# Mutating a minibinder against a GIY-YIG domain protein

The target is a GIY-YIG domain-containing protein from Pseudomonadota.

Target sequence: MKISAAQGGFVYIMASDRNGTLYVGVTSNLPQRVAQHREELLDGFTKKYAVHLLVYFEACPDMESAIQREKALKKWRREWKLKLIEEKNPYWRDLYNDLFE

Starting binder sequence: QPLTEEELIEELFRQFRAGFLKLYRAGDRAGLDAAWDFARDAFDNNFGDEFEEPYARFQRRMRRFLASQ

Predicted complex (target, then binder):
Amino acid sequence: MKISAAQGGFVYIMASDRNGTLYVGVTSNLPQRVAQHREELLDGFTKKYAVHLLVYFEACPDMESAIQREKALKKWRREWKLKLIEEKNPYWRDLYNDLFE
Amino acid sequence: QPLTEEELIEELFRQFRAGFLKLYRAGDRAGLDAAWDFARDAFDNNFGDEFEEPYARFQRRMRRFLASQ
């Protein structure tokens, strides 16, 4: 799959592990944002919460619709987020390398 | 084997406790306020619309931990 800024926006889910803690995000540049999650270590407070596995993503037509989708996903029950992830990624593979084909 | 609600609260507690303790010992009131806001967002991400009760339980757990130090 080729990831391009021409599509507007992306909604994604990072995880700490299979069935672990989750972070729902939105970005116009998915590879760059996920690389930041994986490489940037925040010293102190947030370092241990840093989720590092890209377990789900979807493209949206523009950033406005991506932001609305992200807001909706944040409100979902956890079990619904887990089912969304597992529908296309049943083994919780790190999808980061898939961003580069 | 999905985590139970209680297991998820405890996992988030384990992930946040070191940061909260560091800020608490430093007397960093602004940092603690920011830490509570960040943790609330994490609970929103992990529990969704019904996150408030689990978050309140996390807050009580964290306050008991800090008081015991």

Every structure here, and every verdict on binding, comes from computational prediction rather than measurement.

## F16L and N45D

Q: Binder Phe16, in helix 1, rests against target Phe45 and Tyr49. Binder Asn45, in helix 2, contacts target Tyr23, Val24, Lys74 and Lys81. Would binding be better or worse after F16L and N45D?

A: Far better, by prediction, and this variant becomes the parent for the next mutations. Leu16 keeps both aromatic partners. Asp45 retains the hydrogen bonds to the Val24 backbone and, through its own backbone, to Lys81, and adds a salt bridge with Lys74. That charge pairing is a plausible reason, though the mutations' effects cannot be separated.

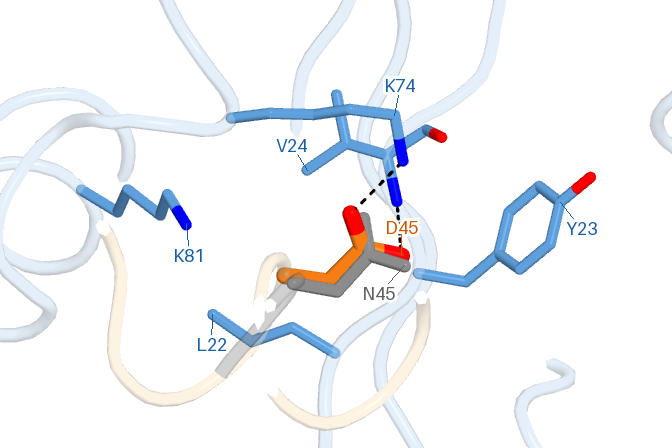
N45D among target Tyr23, Val24, Lys74 and Lys81, with the old side chain gray, the new one orange and target residues blue. Each close-up shows one of several predicted models, with close polar atoms joined by dashes; the discussion ignores those that don't recur across predictions.

## G19V

Q: Binder Gly19, in helix 1, only grazes target Phe45 and Lys48. Before G19V goes on an order sheet, does it hurt binding?

A: Yes, predicted binding suffers, so the parent stays. Val19 presses against both residues, and binder Ala34 now reaches Phe45. More contact need not mean a better fit: a branched side chain may crowd a spot where glycine lets the helix sit close.

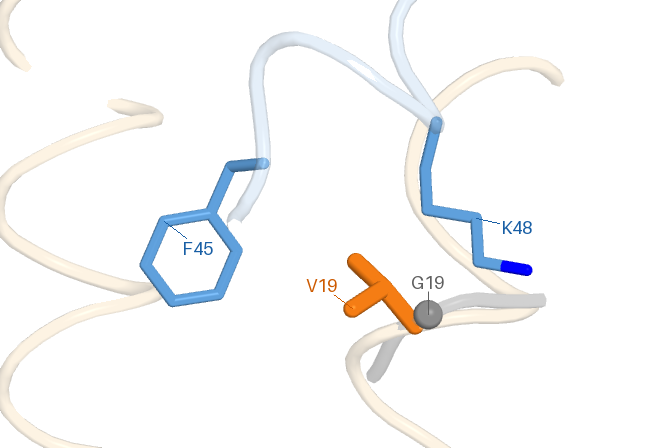
G19V beside target Phe45 and Lys48.

## Q15L and D45L

Q: Binder Gln15, in helix 1, hydrogen-bonds to target Thr21 and lies against Tyr49, while binder Asp45 pairs with target Lys74 and bonds to the Val24 backbone. Is the binder improved by Q15L and D45L?

A: It appears not; predicted binding is far worse, and the parent stands. The model cannot place this variant reliably. Leucine side chains form neither hydrogen bonds nor salt bridges, so lost polar interactions at either site could be responsible.

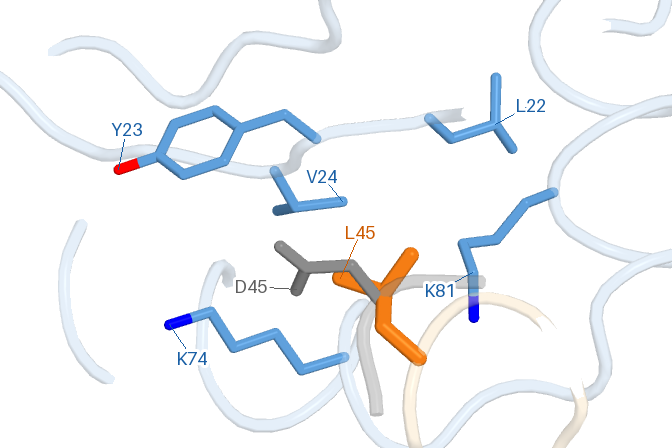
D45L with target Tyr23, Val24, Lys74 and Lys81.

## E11A

Q: Binder Glu11, in helix 1, leans on target Thr21. If the E11A variant were made, would it lose its grip?

A: No, its grip is predicted to tighten, and E11A joins the parent. Ala11 hardly reaches Thr21, so no new contact explains the gain. Perhaps it helps to remove a charge that has no partner at the interface, or perhaps alanine steadies the helix.

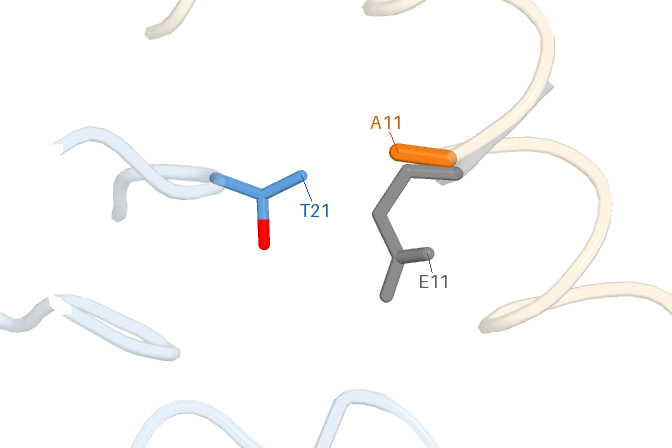
E11A next to target Thr21.

## L12E

Q: Binder Leu12, in helix 1, nestles against target Thr21 and Tyr49. Would binding be better or worse after L12E?

A: Far worse, the prediction says, and leucine stays. No dependable arrangement of the complex emerges. A likely reason is that a carboxylate is costly to shield from water against a threonine and an aromatic ring, neither of which balances its charge.

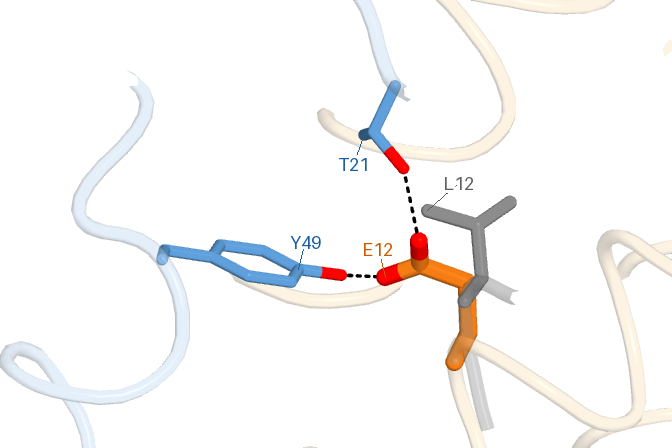
L12E with target Thr21 and Tyr49.

## L12Y

Q: L12Y offers the same target pair, Thr21 and Tyr49, an aromatic ring in place of binder Leu12. Before we order it, does it hurt binding?

A: Yes, predicted binding suffers badly, and the parent is kept. The binder's placement is too uncertain to read contacts from. Tyrosine is longer and more rigid than leucine and ends in a hydroxyl, so it may not fit the space.

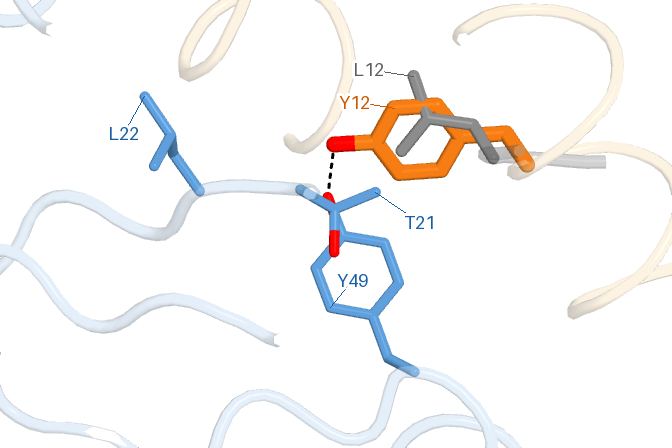
L12Y with target Thr21, Leu22 and Tyr49.

## P2T and F20A

Q: Binder Pro2, in the opening loop, has no lasting contact with the target, while binder Phe20, in helix 1, meets target Phe45. Do P2T and F20A improve the binder?

A: Apparently not; computed binding worsens, and neither is kept. Thr2 just brushes target Leu82, and Ala20 scarcely reaches Phe45. Less nonpolar cover for that ring could matter, but so could the loss of proline's rigidity.

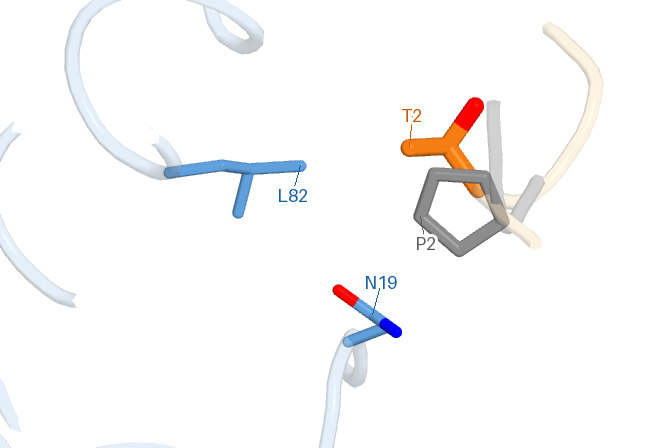
P2T with target Asn19 and Leu82.

## F38L and D41K

Q: In binder helix 2, Phe38 lies against target Phe45, Thr46 and Tyr49. Binder Asp41, initially salt-bridged to target Lys74, only skims it in this parent. With F38L and D41K, would the binder lose its grip?

A: Yes, its grip is expected to loosen, so the parent remains. Leu38 makes no consistent contact. Lys41 meets target Tyr23 and hydrogen-bonds to the Val24 backbone, but sits near the positive Lys74. Binder Asp44 trades its backbone hydrogen bond to target Lys81 for a salt bridge with Lys74. Repulsion between the lysines may contribute, although neither mutation is tested alone.

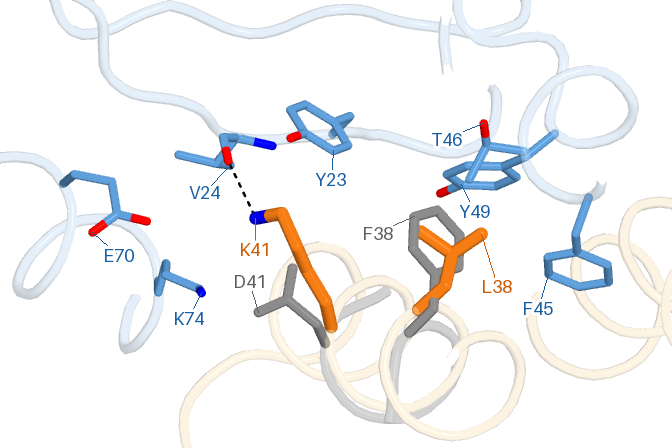
F38L and D41K with target Tyr23, Val24, Phe45, Thr46, Tyr49 and Lys74.

## D41E and F47I

Q: Binder Asp41 skims target Lys74, and binder Phe47, also in helix 2, makes glancing contact with target Trp76, Arg77 and Arg78. Is binding better or worse after D41E and F47I?

A: Much worse in the prediction, and both are dropped. There is no trustworthy model of this complex, and the parent's faint contacts do not explain so large a loss. Phe47 might support the binder's own fold, but that is conjecture.

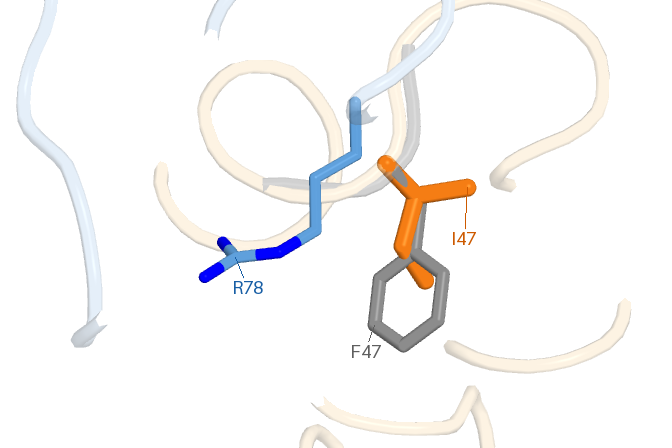
F47I near target Arg78.

## N46M

Q: Binder Asn46, in helix 2, sits against target Thr21 and Leu22, hydrogen-bonding to the Leu22 backbone and to Tyr49 and Arg78. Before N46M is ordered, should we expect it to hurt?

A: Yes, predicted binding falls sharply, and asparagine stays. The variant finds no convincing position on the target. Asparagine's compact amide both donates and accepts hydrogen bonds, and the longer, nonpolar methionine probably cannot satisfy the same partners.

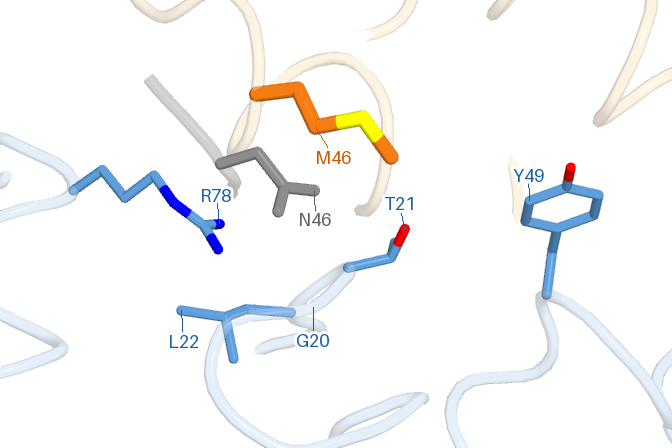
N46M among target Thr21, Leu22, Tyr49 and Arg78.

## L12F and D44Q

Q: Binder Leu12 contacts target Thr21 and Tyr49, and the backbone of binder Asp44, in helix 2, hydrogen-bonds to target Lys81. Is the binder improved by L12F and D44Q?

A: It seems not; modelled binding worsens, and the parent is unchanged. Phe12 keeps leucine's partners, Gln44 keeps the backbone bond and reaches target Lys74, and binder Leu8 gains contact with Thr21. These contacts do not explain the loss, though the bulkier ring may fit awkwardly.

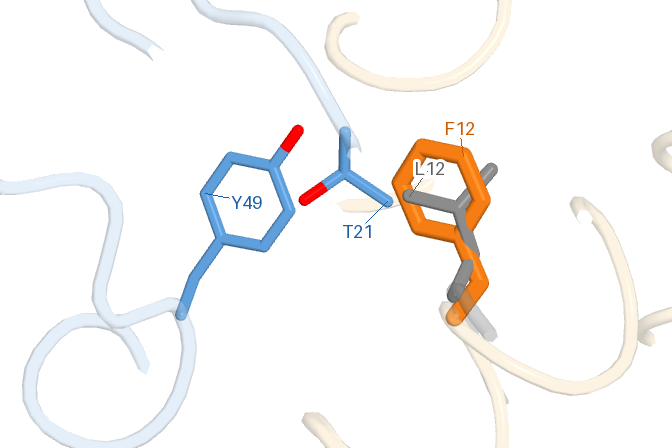
L12F with target Thr21 and Tyr49.

## D44Q

Q: Now take binder Asp44 alone, with its backbone bond to target Lys81. Would the D44Q variant lose its grip?

A: No, the predicted grip tightens, and this becomes the parent. Gln44 again holds the backbone bond and lies along target Lys74. Added side-chain contact may be the benefit, or less negative charge crowded beside binder Asp45. The comparison also points to L12F as the liability in the previous variant.

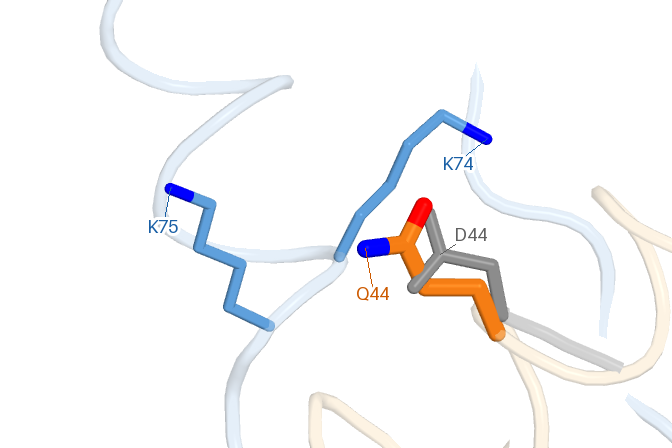
D44Q with target Lys74 and Lys75.

## F38W and N46L

Q: Binder Phe38 touches target Phe45, Thr46 and Tyr49, and binder Asn46 hydrogen-bonds to target Leu22, Tyr49 and Arg78. Would F38W with N46L bind better or worse?

A: Far worse, as computed, and neither is adopted. The new contacts cannot be read with confidence. Losing the Asn46 amide is a likely cause, given N46M, although tryptophan's bulk may add to the damage.

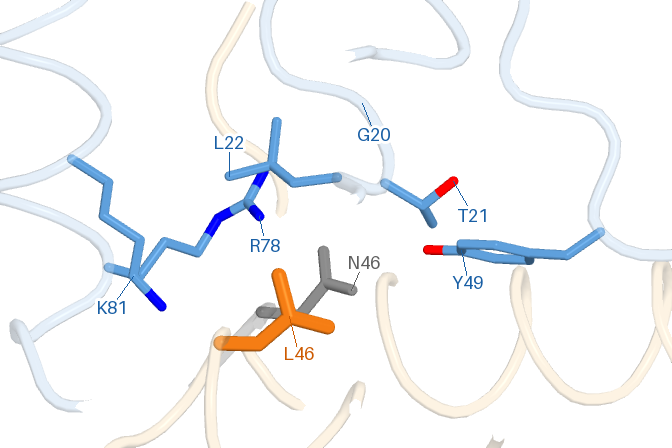
N46L, laid onto the parent's pose, with target Thr21, Leu22, Tyr49 and Arg78.

## F38D and D49E

Q: Binder Phe38 rests on target Phe45, Thr46 and Tyr49. Binder Asp49, in a loop, lies against target Lys75, their backbones hydrogen-bonded. Before F38D and D49E go on the order sheet, do they hurt binding?

A: No, the pair is predicted to be essentially neutral, and the parent is retained. Glu49 preserves the Lys75 contacts, while Asp38 has no steady partner. Binder Phe20 and Ala35 lose touch with Phe45, and binder Asn46 loses its bond to Tyr49. The contacts do not explain this tolerance: Phe38 may matter less than it appears to, or Glu49 may compensate.

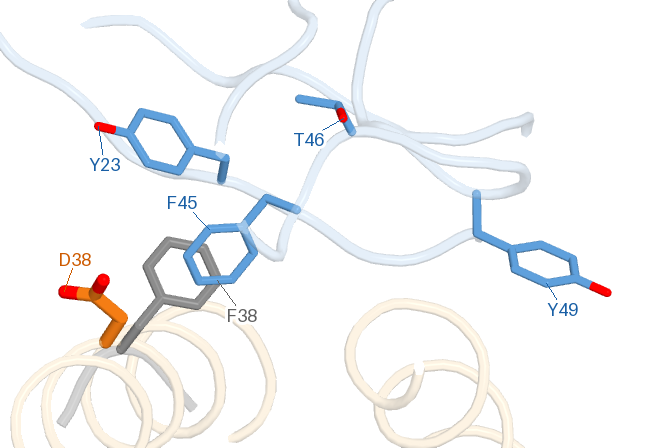
F38D with target Tyr23, Phe45, Thr46 and Tyr49.

## L8W and G19L

Q: In binder helix 1, Leu8 lies along target Arg78, and Gly19 grazes target Phe45 and Lys48. Is the binder improved by L8W and G19L?

A: It appears not; predicted binding worsens greatly, and both are set aside. The model settles on no reliable complex. Crowding at position 19 would agree with G19V, but the large Trp8 could also interfere.

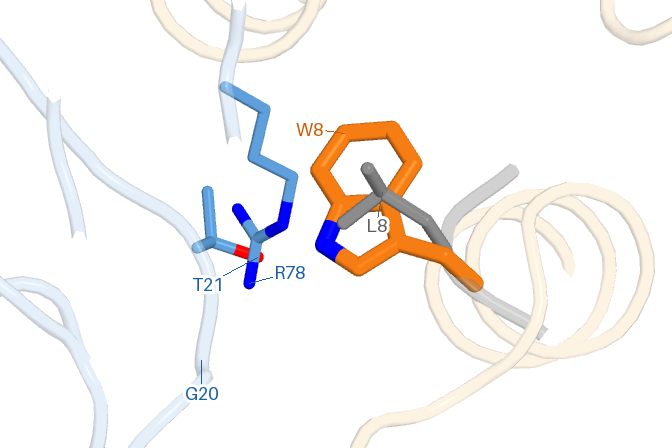
L8W with target Gly20, Thr21 and Arg78.

## L12N

Q: L12N replaces binder Leu12, against target Thr21 and Tyr49, with a polar residue of similar size. Would this variant lose its grip?

A: Yes, the modelled grip loosens, and leucine stays. Asn12 touches Tyr49 and hydrogen-bonds to it, but loses Thr21. Taken with glutamate, tyrosine and phenylalanine, this suggests that the site prefers both leucine's shape and its nonpolar surface.

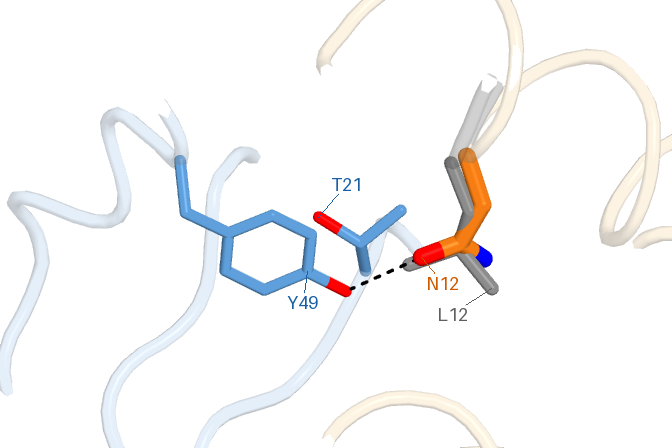
L12N with target Thr21 and Tyr49.

## What this target wants from a binder

The best design carries E11A, F16L, D44Q and N45D, and is predicted to bind far better than the start, with a confidently modelled interface.

Final binder sequence: QPLTEEELIEALFRQLRAGFLKLYRAGDRAGLDAAWDFARDAFQDNFGDEFEEPYARFQRRMRRFLASQ

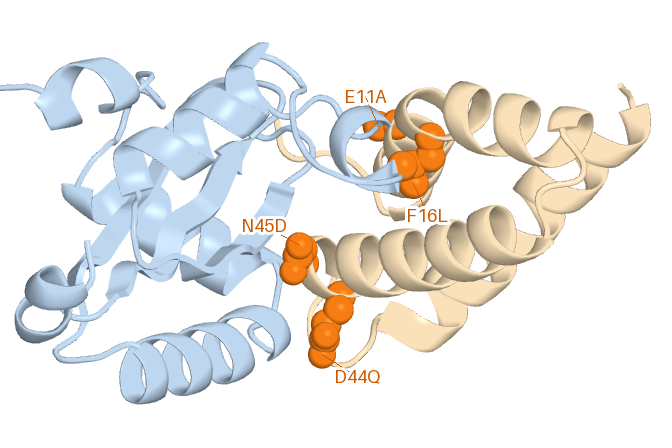
The whole final complex, with the target pale blue, the binder pale orange and the side chains changed by E11A, F16L, D44Q and N45D as orange spheres.

The predictions favor moderately sized nonpolar side chains against target Thr21, Phe45 and Tyr49. Binder Leu12 outperforms every replacement tried, and Leu16, Phe20, Leu23, Ala35, Phe38 and Ala42 complete this face, though the evidence for each is weaker and Phe38 may be replaceable. Small residues are preferred at binder positions 11 and 19, alanine and glycine respectively.

They also favor a polar stretch in binder helix 2: glutamine at 44 against target Lys74, aspartate at 45 pairing with that lysine and the Val24 backbone, and asparagine at 46 linking target Leu22, Tyr49 and Arg78. Single mutations support Gln44 and Asn46, whereas the case for Asp45, and for binder Gln15 bonding to target Thr21, rests on paired ones. Binder Leu8 and Asp49 extend the interface to target Arg78 and Lys75.

The predictions disfavor charged, polar or aromatic residues at binder position 12, bulk at 19, and nonpolar replacements for Asn46. Less certainly, they argue against leucines at 15 and 45 and a positive charge beside target Lys74.